Designing an antibody Fv against the flagellar protein FlbD from Bacillota

Target sequence: MVELTNMNGVAFVLNSNLIETIELIPETKVTTTTGKYFLVKEKPEEIVQKVIVYNRKIFQNVIRTL

Starting design, with VH and VL each numbered sequentially: VH: EVQLVESGGGLVQPDGSLRLSCAVSGYSISSSNRLNWIRQTPGKGLEWVASVYTDDNKEYNPSVKGRITISRDGSKNTFYLQMNSLRAEDTAVYYCAKLLGIKIGQPENVWGQGTLVTVSS VL: DIQLTQSPSSLSASVGDRVTITCRASKSITKNDANFLNWYQQKPGRAPKLLIYANIVLLSGVPSRFSGSGSGTHFTLTISSLQPEDFATYYCQQHYYYPYTFGQGTKVEIK

Predicted complex (target, then binder):
């Protein structure tokens, strides 16, 4: 789950597992595996960083539970 | 597989003009993709020259502003770099390169072989 | 314009060595913990090849011995155990500020 900001400045949360592609057009376009897309204010590098940070948190929680 | 092939380099006189081509195979350039032109000299290294986006927005290095124009022809699946008012400092190997679309963790990066432009004095 | 200064400009190393290359930016190129810095490898007579995107993502086919670290104005490329195919010139590149700029390069040679 990653928080993104639409072009109106409104925050929303996206399931990062659904992200298929991230492109510059020159806006940042996030396309999901379902074919839906979002235009967001975050740069592709920022989205990648958020996904990496979130995946580290999930991995830590799985290890503690086991 | 994506391939990029530059052509159109050569010897040109100062204040002359030259058009470089970047022929694309392996995808249609009508896709949502960015293309870059980058040049390299032995003394000054790598320098970004210009970019074009799928929506035809363009960006130029200020060092070439007003002298260089990037364009494309979808029917020939080819990008162009039109170079005018050429100067000695424009002597370089010119590459076209694609860094477009990121599948999570798998950015695409493809370069052509380069084409040499020599501006004689 | 953002100047990127690499250190060292050249180095000699043996197979198996740990190699560290630094890239210093004249202004921060980090935003929201994301680094707007790429690393390229170039062999003589060849085009540059992207190794690391955003100082953290290895491209497909790039061995895990390559890694990026750092943030802000100081970035490091590390090769944990140098291999014969790693002798090349390495460039950092920023794309946060217009115009996009490259470091001057670091040549890695056989000792």
């Amino acid at each position: 789950m990653v928080e993104l900001t639409n072009m109106n400045g409104v925050a929303f949360v996206l399931n990062s597992n659904l992200i298929e592609t991230i492109e510059l057009i020159p806006e940042t376009k996030v396309t999901t595996t379902t074919g839906k897309y979002f235009l967001v204010k975050e740069k592709p590098e920022e989205i990648v960083q958020k996904v990496i940070v979130y995946n580290r948190k999930i991995f830590q929680n799985v290890i503690r539970t086991l | 597989e994506v391939q990029l092939v530059e052509s159109g380099g050569g010897l040109v006189q100062p204040d002359g003009s030259l058009r470089l081509s970047c022929a694309v195979s392996g995808y249609s350039i009508s896709s949502s993709n960015r293309l870059n032109w980058i040049r390299q000299t032995p003394g000054k290294g790598l320098e970004w020259v210009a970019s074009v986006y799928t929506d035809d927005n363009k960006e130029y290095n200020p060092s070439v502003k007003g002298r260089i124009t990037i364009s494309r022809d979808g029917s020939k699946n080819t990008f162009y770099l039109q170079m005018n008012s050429l100067r000695a400092e424009d002597t370089a190997v010119y590459y076209c390169a694609k860094l477009l679309g990121i599948k999570i963790g798998q950015p695409e990066n493809v370069w052509g072989q380069g084409t040499l432009v020599t501006v004689s004095s | 314009d953002i100047q990127l200064t690499q250190s060292p400009s050249s180095l000699s190393a043996s197979v198996g060595d740990r190699v560290t290359i630094t890239c210093r930016a004249s202004k921060s190129i980090t935003k929201n913990d994301a680094n707007f810095l790429n690393w390229y490898q170039q062999k003589p007579g060849r085009a540059p090849k992207l190794l690391i995107y955003a100082n953290i993502v290895l491209l497909s086919g790039v061995p895990s011995r390559f890694s990026g670290s750092g943030s802000g104005t100081h970035f490091t490329l590390t090769i944990s155990s140098l291999q014969p195919e790693d002798f090349a010139t390495y460039y950092c590149q920023q794309h946060y500020y217009y115009p996009y700029t490259f470091g001057q390069g670091t040549k890695v040679e056989i000792k």

All structures and outcomes here come from a computational model and are plausible but untested predictions.

Round 1. The edits are VH Tyr53Thr/Ile102Phe/Lys103Glu. Tyr53 lies against target Leu24, Ile25 and Pro26, Ile102 makes a backbone hydrogen bond with target Ile22, and Lys103 grazes target Glu20. The short version for this trio: likely much worse binding, so the starting design remains the baseline. The variant has no reliable placement on the target. Losing the tyrosine ring and putting an acid near Glu20 could both hurt.

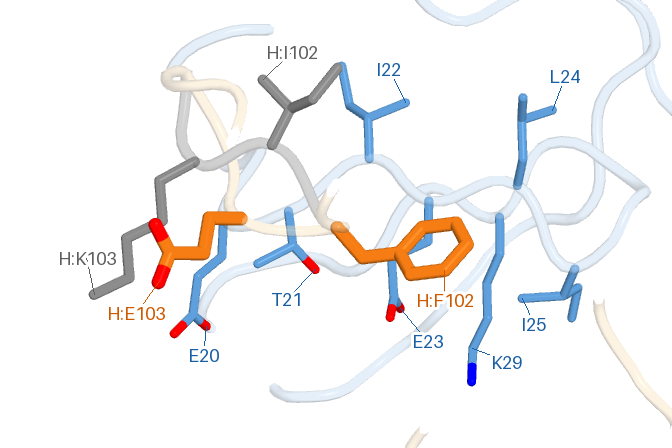
VH Ile102Phe/Lys103Glu, overlaid on the earlier pose near target Glu20 to Ile25, with old side chains gray, new ones orange and target residues blue. Throughout, dashed lines are the polar contacts of just the one model drawn; some don't hold up in repeat predictions, and the text doesn't count them.

Round 2. VL Asn32Thr/Phe36His alters CDR-L1, where Asn32 hydrogen-bonds to target Glu46 and Phe36 rests against target Lys43, Glu45 and Glu46. Were the binder to take on this pair, the predicted result would be a large loss of binding, so it is dropped. The new contacts are uncertain. Threonine may be too short for the hydrogen bond, and histidine offers less nonpolar surface than phenylalanine.

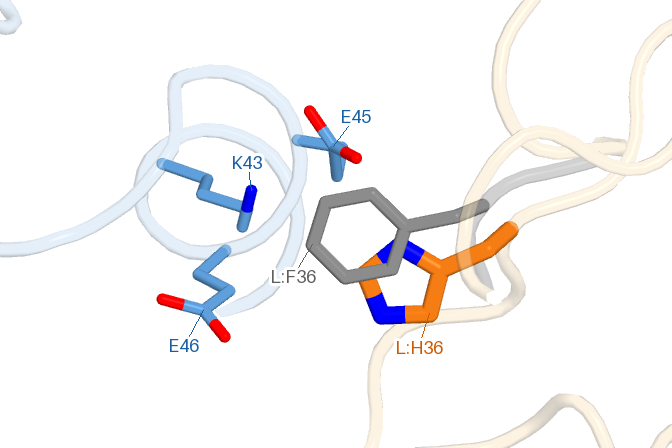
VL Phe36His beside target Lys43, Glu45 and Glu46.

Round 3. VH Asp55Gly removes a CDR-H2 acid that sits close to the like charge of target Glu27. The modelled interaction between the target and this variant suffers badly, and the baseline stands. No dependable pose emerges. Relieving repulsion should help, so the contacts do not explain the loss; perhaps glycine leaves the loop too flexible.

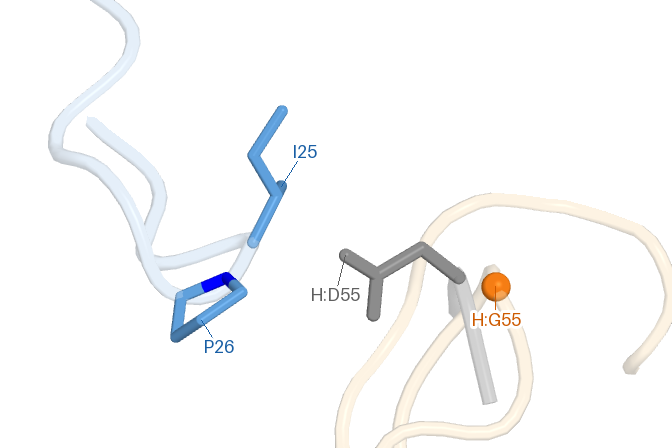
VH Asp55Gly, overlaid on the earlier pose near target Ile25 and Pro26.

Round 4. In VH Ser32Phe/Arg34Thr/Tyr53Val, the first two positions only brush target Glu23 and Leu24, respectively, while Tyr53 covers target Leu24 to Pro26. The short version: likely worse binding, and the edits are set aside. The model cannot place this variant with confidence. Valine, like threonine earlier, may be too small to replace the ring, though the CDR-H1 edits could also contribute.

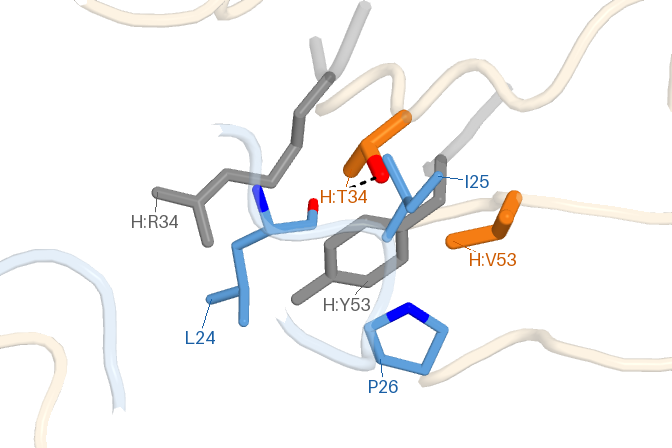
VH Tyr53Val/Arg34Thr beside target Leu24, Ile25 and Pro26.

Round 5. VH Ile102Phe joins VL Ala34Val/Phe36Glu. Ile102 bonds to the backbone of target Ile22, Ala34 nestles against target Glu45 and Glu46, and Phe36 meets both glutamates and target Lys43. Adopting these edits is predicted to weaken binding greatly, so none is kept. The pose is unresolved. An acid beside the glutamates is a plausible culprit, but the larger side chains may also crowd the interface.

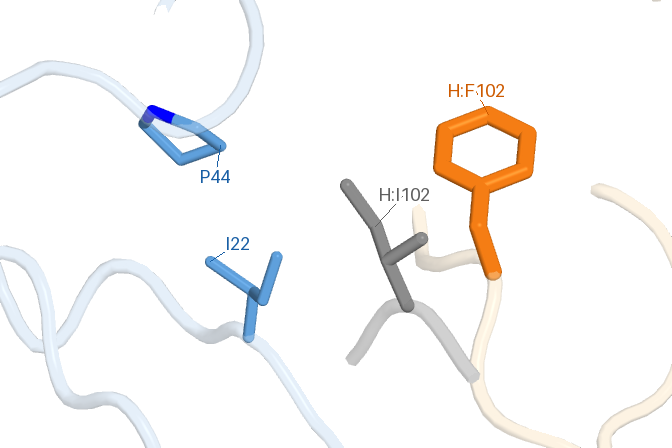
VH Ile102Phe, overlaid on the earlier pose near target Ile22 and Pro44.

Round 6. VH Asn33Gly is paired with VL His95Ser. Asn33 has no persistent target contact, while His95, in CDR-L3, presses against target Glu45 and hydrogen-bonds to it. The predicted interaction benefits, and this variant becomes the baseline. Ser95 keeps the hydrogen bond with less bulk, Gly33 makes no lasting contact, and VL Ala34 now reaches target Gln49. A smaller donor may let the helix settle closer, although either edit could be responsible.

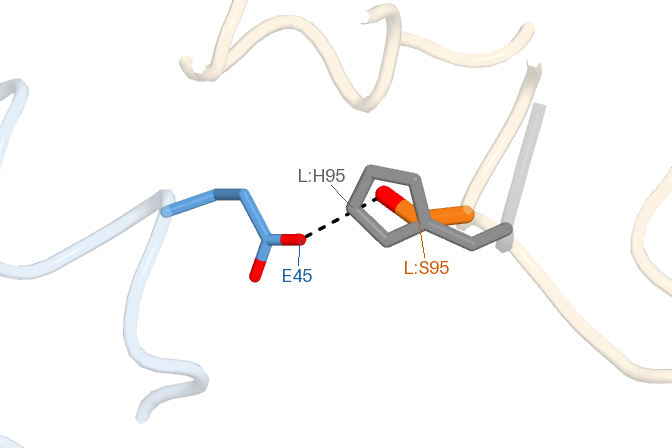
VL His95Ser beside target Glu45.

Round 7. VH Tyr53Phe comes with VL Tyr53Phe/Ile56Phe. VH Tyr53 covers target Leu24 to Pro26, the framework residue VL Tyr53 touches target Glu45, and VL Ile56 meets target Ile52. The short version: likely worse binding, leaving the baseline unchanged. Those contacts all survive, while VL Phe53 adds target Val48, VL Phe56 adds target Arg56, and VH Arg34 leans on target Leu24. The added contacts do not explain the loss; the tyrosine hydroxyls may suit these partly polar surroundings.

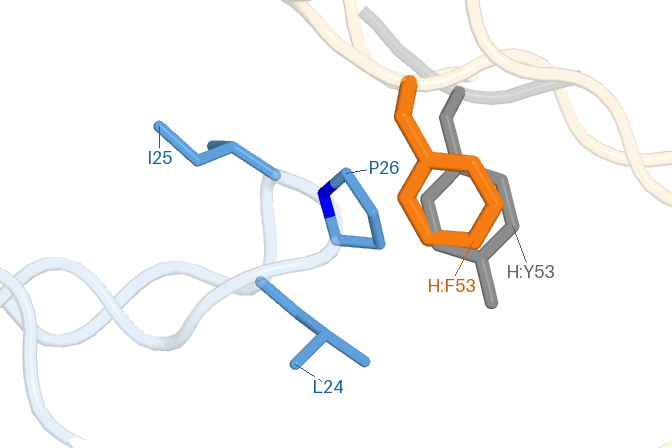
VH Tyr53Phe beside target Leu24, Ile25 and Pro26.

Round 8. The edits are VL Phe36Asp/Tyr53Leu/Val57Thr. Phe36 lies on target Lys43, Glu45 and Glu46, Tyr53 adjoins Glu45, and Val57 skims target Val48 and Ile52. Were the binder to take these on, binding would be expected to fall sharply, so they are discarded. No trustworthy pose is found. Aspartate may repel the glutamates, and the variant also gives up aromatic surface along the helix.

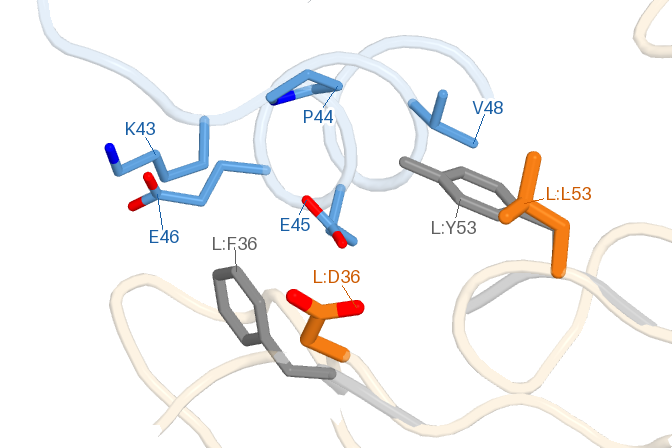
VL Phe36Asp/Tyr53Leu, overlaid on the earlier pose near target Lys43 to Glu46 and Val48.

Round 9. VH Asp55Asn neutralizes the acid near target Glu27, while VL Tyr53Asp replaces the ring against target Glu45. The modelled interaction suffers, and the baseline holds. The variant's position is uncertain. Any relief near Glu27 may be outweighed by the new negative charge near Glu45, so this says little about asparagine alone.

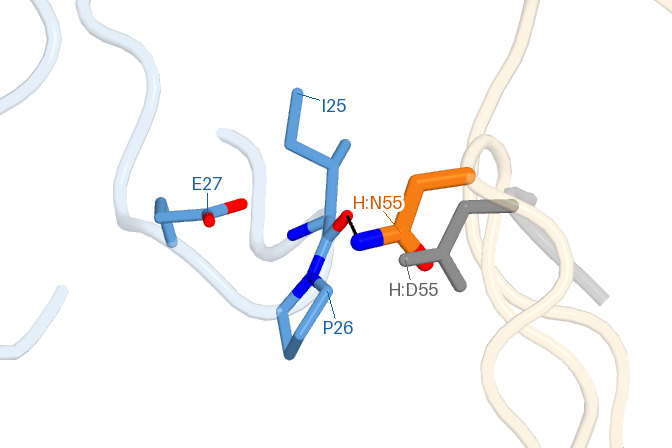
VH Asp55Asn beside target Ile25, Pro26 and Glu27.

Round 10. VH Asn57Tyr/Gly105Phe introduces aromatic rings. Asn57, in CDR-H2, has only glancing contact with target Pro26 in this baseline, and Gly105, in CDR-H3, has no consistent partner. The short version: likely better binding, and both edits enter the baseline. Tyr57 now rests on Pro26, and Phe105 lies across target Val48, Val51 and Ile52. Rings suit both proline and aliphatic patches, so each may help by burying nonpolar surface.

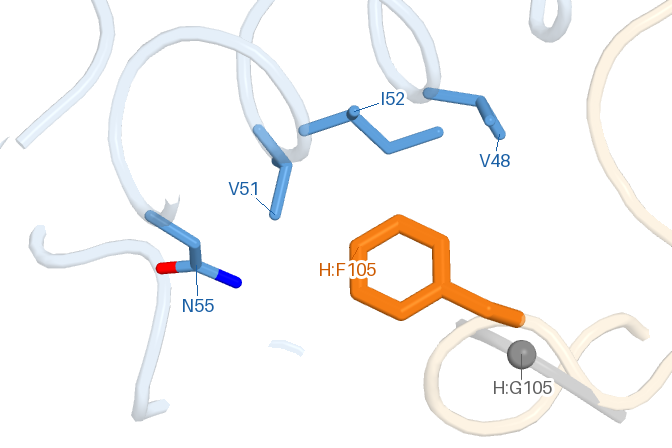
VH Gly105Phe beside target Val48, Val51, Ile52 and Asn55.

Round 11. VL Asn32Arg/Phe36Lys puts positive charges where Asn32 hydrogen-bonds to target Glu46 and Phe36 contacts target Lys43, Glu45 and Glu46. Taking on this pair would bring a large predicted loss of binding, so the baseline stays. The model finds no convincing arrangement. Opposite charges look attractive here, but long, flexible side chains may substitute poorly for a fitted amide and ring, and target Lys43 could repel them.

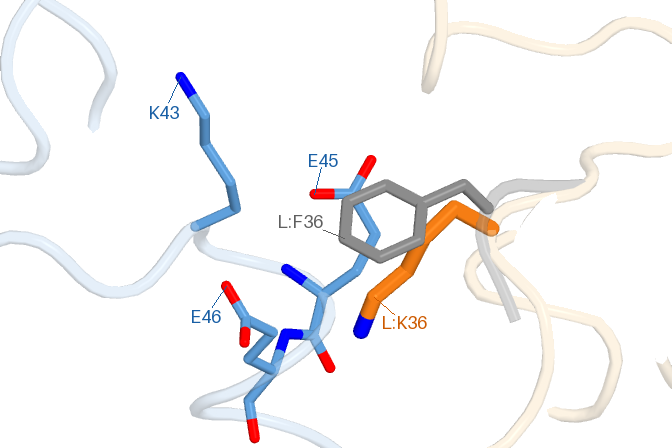
VL Phe36Lys, overlaid on the earlier pose near target Lys43, Glu45 and Glu46.

Round 12. VH Gly101Tyr accompanies VL Phe36Asn. Gly101, in CDR-H3, lightly touches target Ile22 and Glu23, and Phe36 sits against target Lys43, Glu45 and Glu46. The computed interaction suffers severely, and neither edit is retained. The new contacts cannot be trusted. Tyrosine might not fit beside the target strand, but losing the Phe36 ring could be enough.

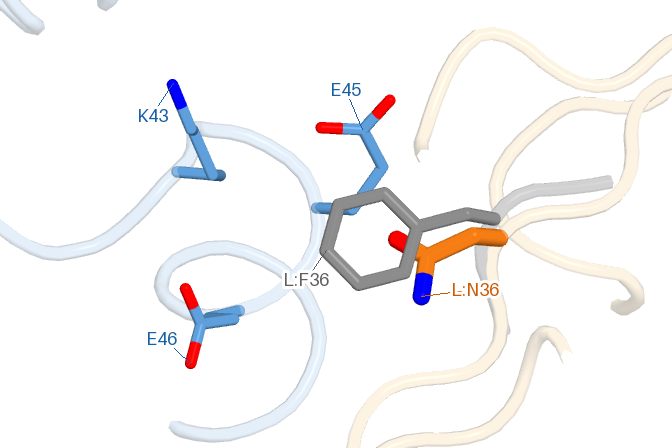
VL Phe36Asn, overlaid on the earlier pose near target Lys43, Glu45 and Glu46.

Round 13. VH Lys103Glu/Phe105Tyr is combined with VL Ala34Asp. Lys103 brushes target Glu20, Phe105 covers target Val48, Val51 and Ile52, and Ala34 abuts target Glu45, Glu46 and Gln49. The short version: likely far worse binding, so the baseline is unchanged. There is no reliable pose. Both new acids would probably face target glutamates, and the added hydroxyl may suit the nonpolar patch poorly.

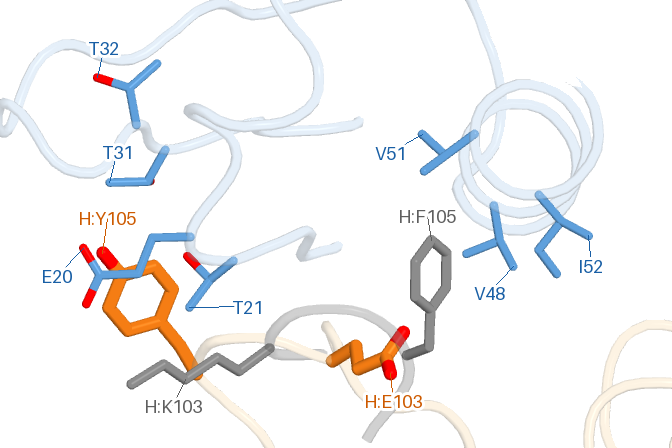
VH Phe105Tyr/Lys103Glu, overlaid on the earlier pose near target Glu20, Thr21, Val48, Val51 and Ile52.

Round 14. VH Gly101Ile changes the glycine that skims target Ile22 and Glu23. Were the binder to take on this edit, the predicted result would be improved binding, so it joins the baseline. Ile101 itself only grazes Ile22, but VH Ile104 gains contact with target Val51. The benefit may be indirect, with the branched side chain steadying CDR-H3 in a useful shape.

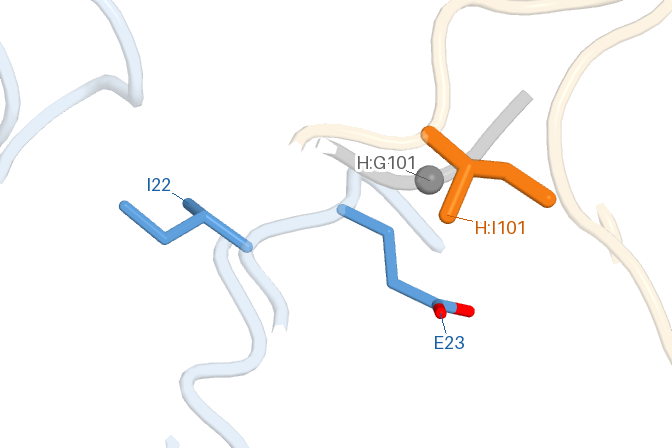
VH Gly101Ile beside target Ile22 and Glu23.

Round 15. VH Asp55Ser comes with VL Leu59Ala/Ser95Thr. By now Asp55 touches target Ile25 and shares a backbone hydrogen bond with it, while still near target Glu27. Leu59 has no regular contact, and Ser95 hydrogen-bonds to target Glu45. The predicted interaction benefits, giving a new baseline. Ser55 hydrogen-bonds to the Ile25 backbone, Thr95 keeps the Glu45 bond, Ala59 stays uninvolved, and VL Val57 settles against target Val48. Serine may relieve repulsion without glycine's looseness, but no edit is isolated here.

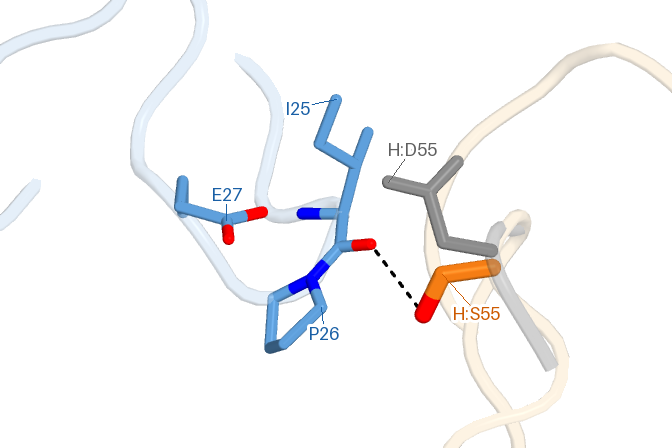
VH Asp55Ser beside target Ile25, Pro26 and Glu27.

Round 16. VH Arg34Asn replaces an arginine that only just reaches target Leu24. The short version: likely worse binding, so the arginine stays. Asn34 makes faint contact with target Glu23 and Leu24, which does little to explain the loss. Arginine may offer longer-range attraction to this acidic strand, or support the neighboring loops.

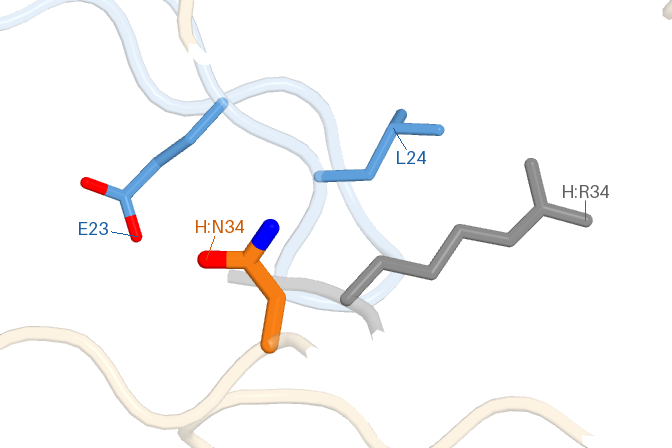
VH Arg34Asn beside target Glu23 and Leu24.

Round 17. VH Ser55Phe is paired with VL Phe36Lys. Ser55 hydrogen-bonds to the backbone of target Ile25, and Phe36 lies against target Lys43, Glu45 and Glu46. With these edits the binder would be expected to lose much of its binding, so both are dropped. The pose is undetermined. Phenylalanine lacks serine's hydroxyl and may crowd the site, while lysine again removes the VL ring.

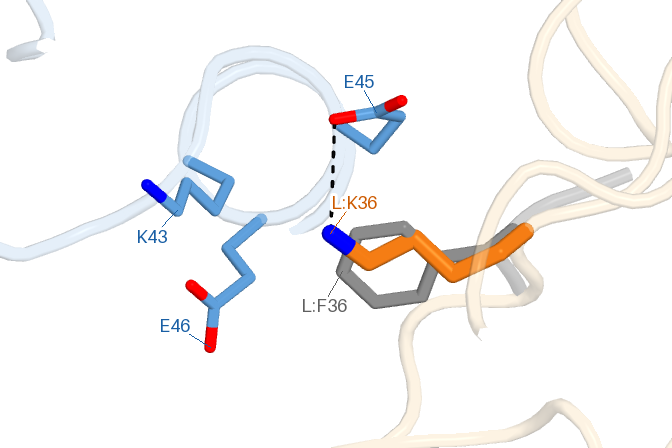
VL Phe36Lys beside target Lys43, Glu45 and Glu46.

The best design is the baseline from round 15, carrying VH Asn33Gly/Asp55Ser/Asn57Tyr/Gly101Ile/Gly105Phe and VL Leu59Ala/His95Thr. Its interface is confidently modelled, and its predicted binding is far better than the starting design's.

Final design: VH: EVQLVESGGGLVQPDGSLRLSCAVSGYSISSSGRLNWIRQTPGKGLEWVASVYTSDYKEYNPSVKGRITISRDGSKNTFYLQMNSLRAEDTAVYYCAKLLIIKIFQPENVWGQGTLVTVSS VL: DIQLTQSPSSLSASVGDRVTITCRASKSITKNDANFLNWYQQKPGRAPKLLIYANIVLASGVPSRFSGSGSGTHFTLTISSLQPEDFATYYCQQTYYYPYTFGQGTKVEIK

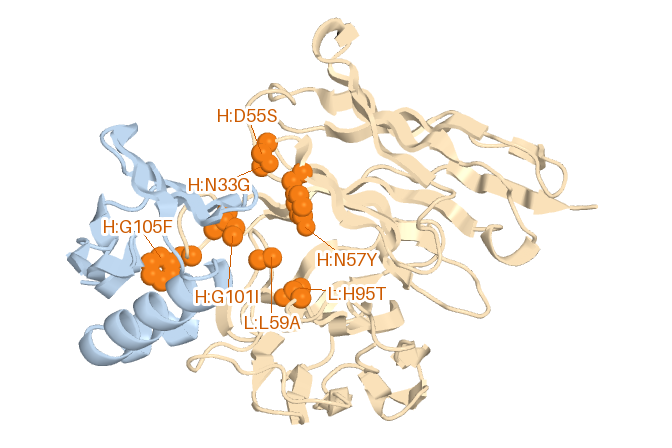
The final complex, with the target pale blue, the binder pale orange and side chains that differ from the start as orange spheres.

Along the target's Ile22 to Pro26 stretch, the predictions favor backbone hydrogen bonds and aromatic cover. In the final model, VH Ile101 pairs with the backbone of target Ile22, small, neutral VH Ser55 bonds to target Ile25, and the VH Gly33 backbone bonds to target Glu23. VH Tyr53 and Tyr57 flank target Pro26, and VH Arg34 is worth keeping despite its slight contact.

The target's nonpolar face favors hydrophobic side chains. VH Ile104 reaches target Ile19, Ile22, Val48 and Val51, while VH Phe105 ends up against target Ile52, Asn55 and Leu66. VL Ile56 and Val57 also cover target Ile52.

Around target Glu45 and Glu46, the predictions favor neutral hydrogen-bond donors at VL Asn32 and Thr95, a small VL Ala34, and rings at VL Phe36 and Tyr53. Every variant lacking Phe36 fares far worse, although each carries other edits too. The predictions also argue against acids near the target's glutamates, positive charges in place of fitted CDR-L1 residues, small replacements for VH Tyr53, and glycine at VH position 55.